# Sequence Variants of a Minibinder Against the Ribonuclease P Protein Component

The target is the ribonuclease P protein component from Spirochaetales: MKGKGDYSFPRQERLKGRDEIREVFNRRKAVSCAGAKLLTLKNGLDHNRVAFTFSRKFGCAVERNRARRQGREAYRHLRGELKTGFDLVLLVYPGKDDFASRMQQLTELFRRAGLFEGPRIQEHS

The starting design is a helical minibinder of 85 residues: HLTEEERIQEVRKISFNLAIEFMKDEENDDYLLRVLGKIAELIDELYPELSSPEGINKFVDEVHKVRGNEKLKKELRRDLLKLVQ

Predicted structure:
Amino acid sequence: MKGKGDYSFPRQERLKGRDEIREVFNRRKAVSCAGAKLLTLKNGLDHNRVAFTFSRKFGCAVERNRARRQGREAYRHLRGELKTGFDLVLLVYPGKDDFASRMQQLTELFRRAGLFEGPRIQEHS
Amino acid sequence: HLTEEERIQEVRKISFNLAIEFMKDEENDDYLLRVLGKIAELIDELYPELSSPEGINKFVDEVHKVRGNEKLKKELRRDLLKLVQ
Repeated sequence: MKGKGDYSFPRQERLKGRDEIREVFNRRKAVSCAGAKLLTLKNGLDHNRVAFTFSRKFGCAVERNRARRQGREAYRHLRGELKTGFDLVLLVYPGKDDFASRMQQLTELFRRAGLFEGPRIQEHS
Repeated sequence: HLTEEERIQEVRKISFNLAIEFMKDEENDDYLLRVLGKIAELIDELYPELSSPEGINKFVDEVHKVRGNEKLKKELRRDLLKLVQ
């Protein structure tokens, strides 16, 4: 039982639906870094929804599926530090295709978008 | 009379709404997102030229290369040219 391609995001964290996608593209804020762009829009929910797209020139279908998995895995590592309540579209263009590069791209995009939470809440015992 | 920022936002709205309408039967979300992402890129790349009919026509021709549909091309040209009249 092996689904290939996407590793599990909870369904509610996936940006789907034509109206929702339209709103992000029409009303977005946009930031860029080398090889990638992030579109953001407040959504009014208590969680984020994310969609990825990868260029056809990334490689064959196997390579694009691997890139998609790496992008989602990188997002999973970062999502706990992000503000919630946003719809996110990540556009990734051809270039280096490894997990470290993807982490770097997403980190930079989220920083430029101001999506990281502020200073860490002080822990008390 | 639209400011430049208002014109660019109208170009986005018209372009994305028409592309989505003409792709309403497309079931591949990844392809839809790629088309929309490329259109967004084109708008950013052609930004100052979108204040003239020549720039609008160039943009429409570039969109046609991304999503080849003659009816989309005609409607996009028609609606966008109104913004620079």

The site combines a helical face of the target, bearing Arg18, Ile21, Arg22, Phe25 and Asn26, with strand residues such as Lys37 and Thr53 and loop residues including Lys16, Arg28 and Arg56. It thus offers hydrophobic surface amid many positive charges. All structures and binding effects described here are computed predictions, not measurements. Each round mutates the template, meaning the best design so far.

## 1. L33Y

Binder Leu33, in helix 2, rests against target Ile21, Phe25 and Thr53. L33Y is expected to lower affinity sharply. The variant cannot be placed reliably, but tyrosine may be too bulky for this largely hydrophobic patch.

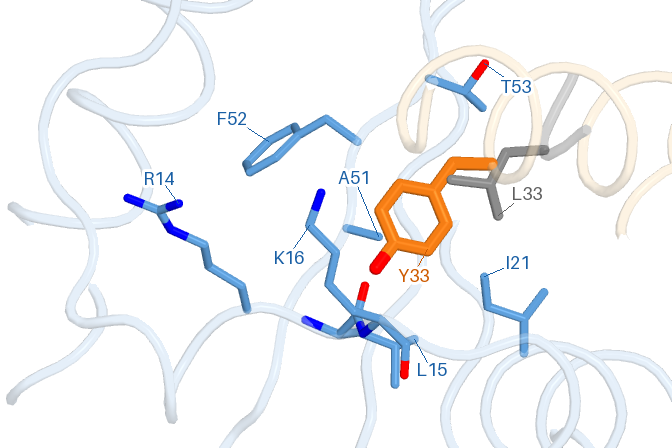
L33Y laid onto the template's pose near target Ile21, Ala51 and Thr53, with the old side chain gray, the new one orange and target residues blue. Only one of the repeated predictions is pictured each time, with dashes for its possible hydrogen bonds; some don't hold up in repeat predictions, and the text doesn't count them.

## 2. R34W

Binder Arg34, in helix 2, grazes target Thr53, Phe54 and Arg56. R34W is predicted to render the binder less potent. No dependable binding geometry emerges, leaving the cause uncertain.

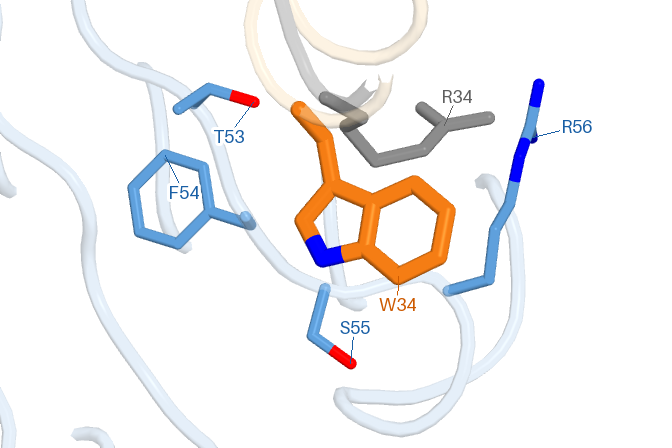
R34W beside target Thr53, Phe54, Ser55 and Arg56.

## 3. Q9H

Binder Gln9, in helix 1, hydrogen-bonds to the backbone of target Asn26. If Q9H is introduced, the target is expected to find the binder an essentially unchanged partner. Histidine only brushes Asn26, suggesting that the bond contributes little. The template keeps Gln9.

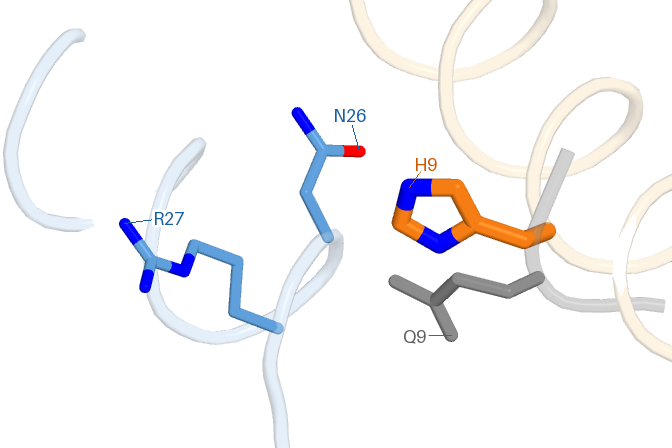
Q9H beside target Asn26 and Arg27.

## 4. D44T

Binder Asp44, in helix 2, forms a salt bridge with target Lys37. D44T is expected to lower affinity greatly. The resulting pose is uncertain, but neutral threonine cannot form the bridge, which may be an important anchor.

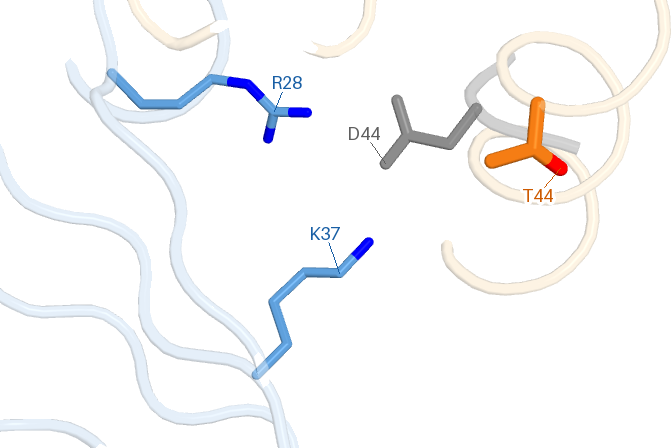
D44T laid onto the template's pose near target Arg28 and Lys37.

## 5. L32Y

Binder Leu32, in helix 2, lies against target Arg18. L32Y renders the modelled binder neither clearly more nor less potent. Tyrosine meets target Ile21 instead, apparently an even trade, and the template is unchanged.

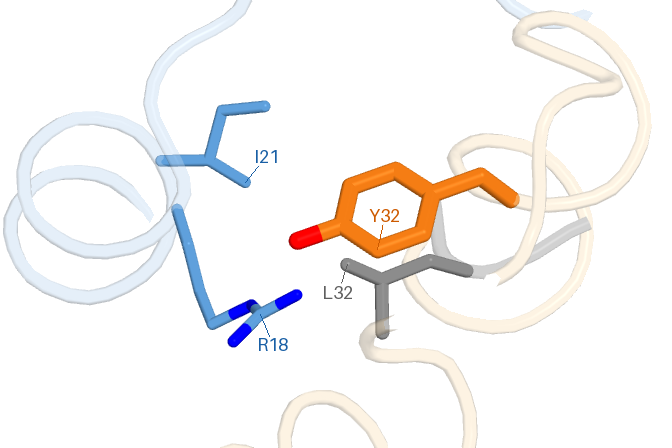
L32Y beside target Arg18 and Ile21.

## 6. M23E

Binder Met23, in helix 1, hydrogen-bonds through its backbone to target Arg18. With M23E, the target is predicted to find the binder about as tight a partner as before. Glu23 makes no lasting contact and binder Glu26 loses its backbone bond to Arg18, while binder Leu32 reaches target Ile21, perhaps compensating. The mutation is not retained.

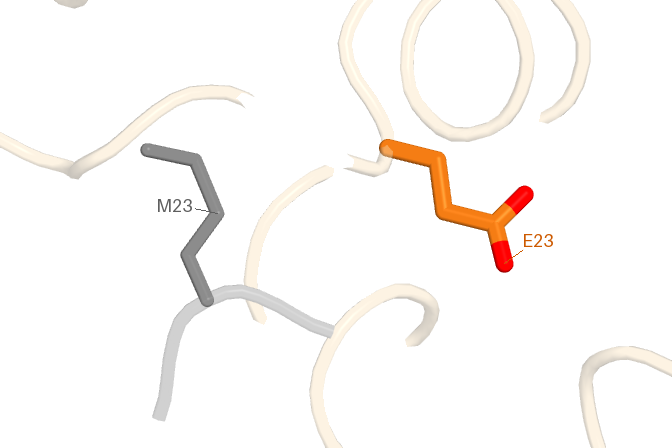
M23E, with the old binder laid onto the new pose and no target residue close enough to draw.

## 7. L32I

Binder Leu32 still contacts target Arg18 in the template. L32I is expected to raise affinity greatly, and this variant becomes the template. Isoleucine touches both Arg18 and Ile21, whereas leucine and tyrosine each touched one in this background, so its branching probably fits better. Elsewhere, binder Asp29 gains contact with target Lys16, and binder Leu33 loses contact with target Phe25.

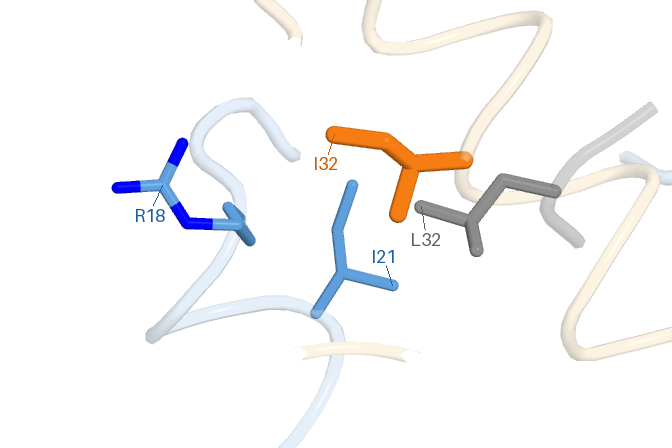
L32I beside target Arg18 and Ile21.

## 8. R12L

Binder Arg12, in helix 1, lies against target Arg28 despite their like charges. R12L is predicted to render the binder far less potent. Leucine merely grazes target Asn26, and the hydrogen bonds from binder Gln9 and Glu26 disappear. Arginine's contribution seems to outweigh any repulsion.

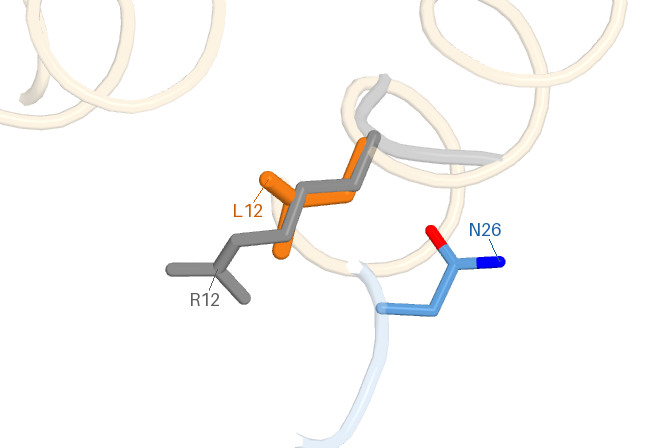
R12L near target Asn26, with the old binder laid onto the new pose.

## 9. R12W

R12W replaces the same binder arginine beside target Arg28. The target is expected to find this variant a much looser partner. Tryptophan contacts target Arg28, Lys37 and Leu39 and hydrogen-bonds to the Phe25 backbone, but binder Gln9 and Phe16 lose their hold on target Asn26. Accommodating the ring may disturb helix 1.

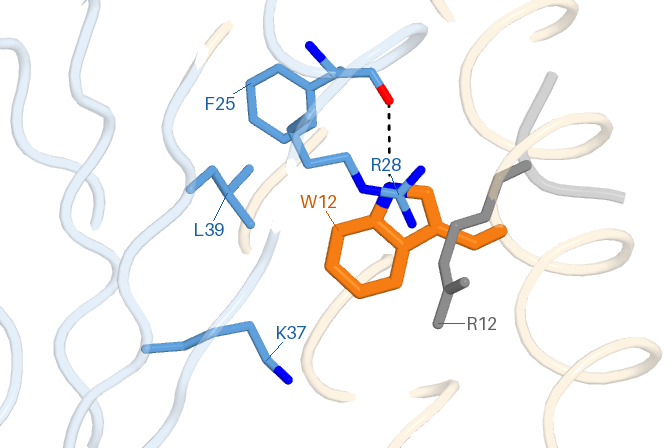
R12W among target Phe25, Arg28, Lys37 and Leu39.

## 10. D29E

Binder Asp29, in helix 2, touches target Lys16 and Ile21 and hydrogen-bonds to the Gly17 backbone. D29E is expected to lower affinity. Glutamate keeps that bond and adds a salt bridge to Lys16, but leaves Ile21. The longer side chain may fit poorly despite the charge pairing.

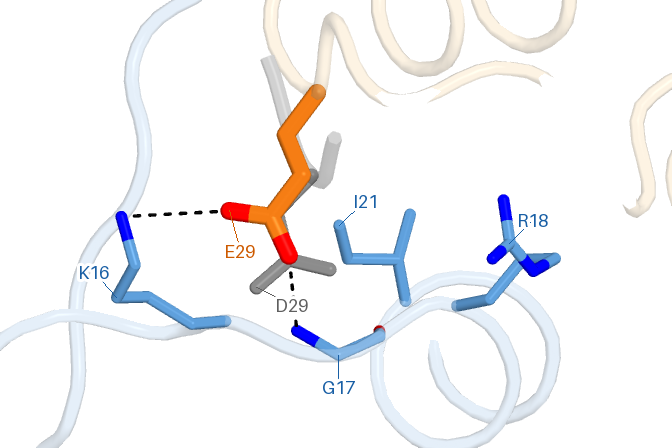
D29E beside target Lys16, Gly17, Arg18 and Ile21.

## 11. I20D

Binder Ile20, in helix 1, sits against target Arg18 and Arg22. I20D renders the modelled binder less potent. Aspartate forms salt bridges with both arginines, but also approaches target Asp19. Lost hydrophobic surface, perhaps compounded by that repulsion, is a likely cause.

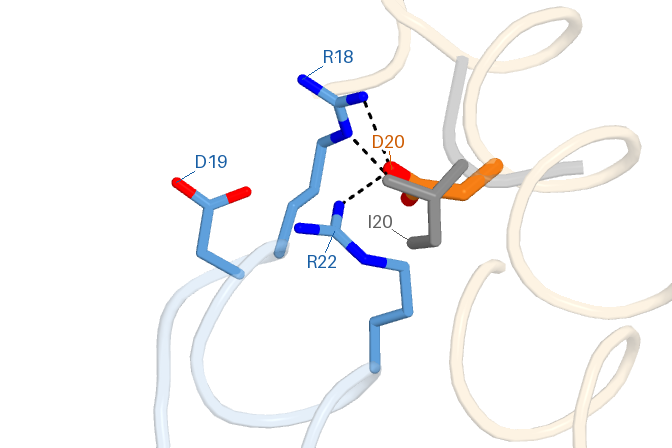
I20D beside target Arg18, Asp19 and Arg22.

## 12. I20Y

I20Y puts an aromatic ring where binder Ile20 meets target Arg18 and Arg22. The target is predicted to find this a far looser partner. Tyrosine retains both contacts and hydrogen-bonds to the backbones of target Arg18 and Asp19, while binder Asp29 parts from target Lys16. The larger, more polar residue may unsettle nearby packing.

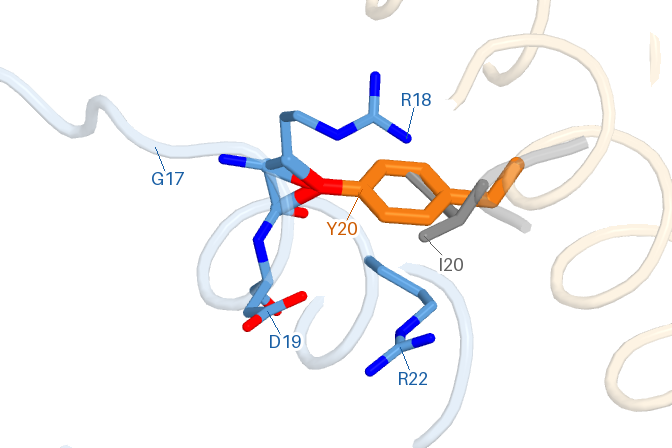
I20Y beside target Gly17, Arg18, Asp19 and Arg22.

## 13. I20Q

I20Q places a neutral amide at binder Ile20, against the same two target arginines. It is expected to lower affinity sharply. Glutamine touches both and bonds to the Arg18 backbone, but other contacts rearrange: binder Asn17 switches from target Asn26 to Arg22, and binder Arg12 leaves target Arg28. All three substitutions suggest a preference for a compact aliphatic residue.

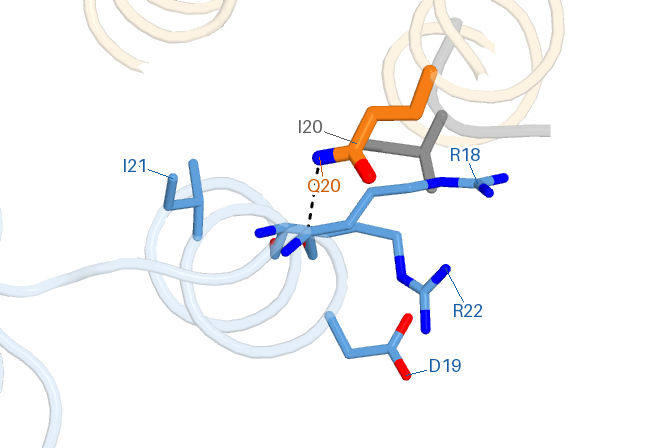
I20Q beside target Arg18, Asp19, Ile21 and Arg22.

## 14. D29S

D29S shortens binder Asp29, which contacts target Lys16, Gly17 and Ile21. The mutation is predicted to render the binder more potent and joins L32I in the template. Serine keeps only the Lys16 contact, so the contacts alone do not explain the gain. Taken with glutamate, it suggests that smaller residues fit better here.

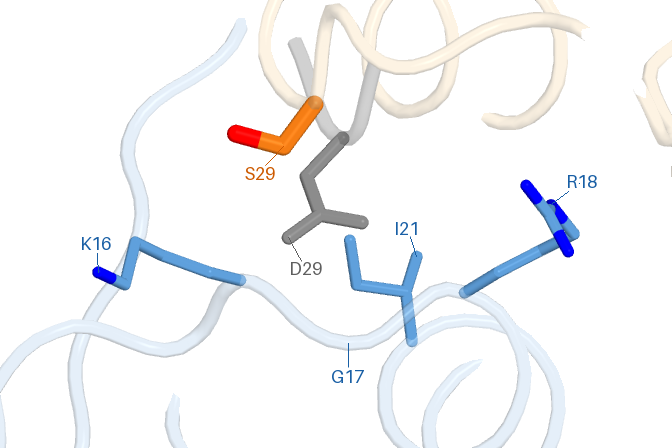
D29S beside target Lys16, Gly17, Arg18 and Ile21.

## 15. R12Y

Binder Arg12 still rests on target Arg28. If R12Y is introduced, the target is expected to find the binder a much looser partner. Tyrosine also lies against Arg28, so that contact alone is insufficient. Arginine's length, flexibility or charge may supply something all three replacements lack.

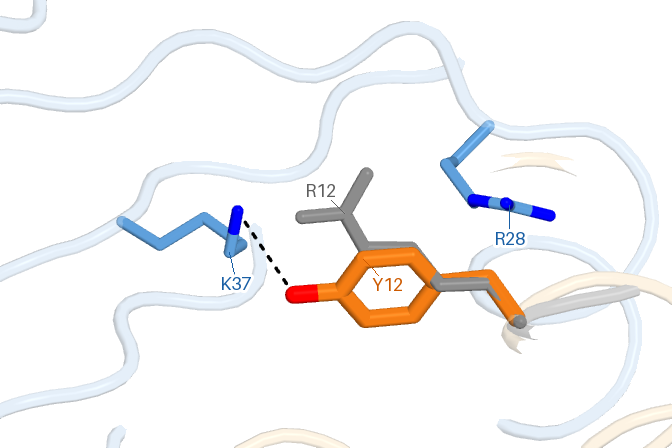
R12Y near target Arg28 and Lys37, with the old binder laid onto the new pose.

## 16. K38G

Binder Lys38, in helix 2, leans on target Arg56. K38G is expected to raise affinity and is carried forward. Glycine scarcely reaches Arg56, which now contacts binder Val66 in helix 3. Removing a long, positive side chain plausibly lets this arginine settle against the binder.

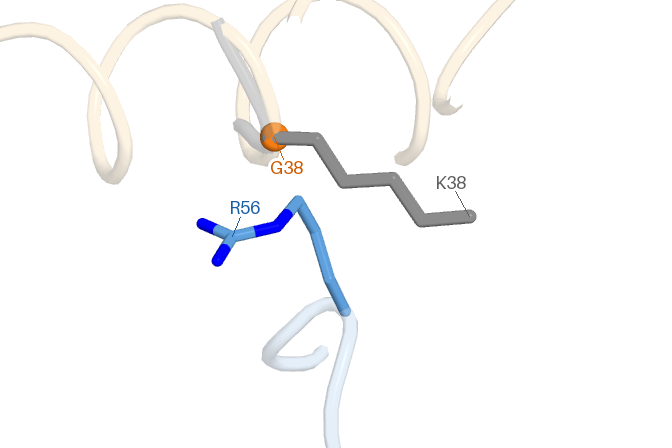
K38G beside target Arg56.

## What the target wants from a binder

The best design combines D29S, L32I and K38G and is predicted to bind far better than the start: HLTEEERIQEVRKISFNLAIEFMKDEENSDYILRVLGGIAELIDELYPELSSPEGINKFVDEVHKVRGNEKLKKELRRDLLKLVQ

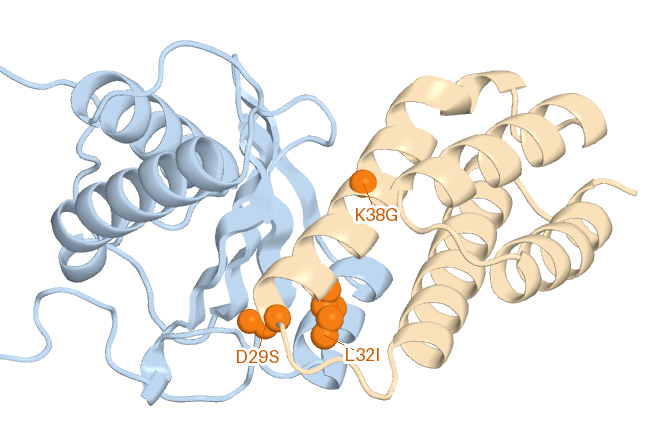
The final complex, with the target pale blue, the binder pale orange and side chains that differ from the start as orange spheres.

The predictions favor a hydrophobic center in which binder Phe16, Ile20, Ile32, Leu33 and Leu36 cover the target helix from Arg18 to Asn26. Among the residues tried, isoleucine is preferred at binder positions 20 and 32, and leucine at 33.

Around this center, they favor a binder with arginine at 12, a small serine at 29 and aspartate at 44, the last paired with target Lys37. Glycine at binder position 38 appears to leave room for target Arg56, which forms salt bridges with binder Glu41 and Glu45 in the final model. Binder positions 9 and 23 tolerate the mutations tried.

The predictions disfavor aromatic replacements at binder positions 12, 20, 33 and 34, leucine at 12, polar residues at 20 and threonine at 44. Although the site is basic, added salt bridges do not guarantee a gain: Asp20 and Glu29 in the binder both form them, yet both lower the predicted affinity.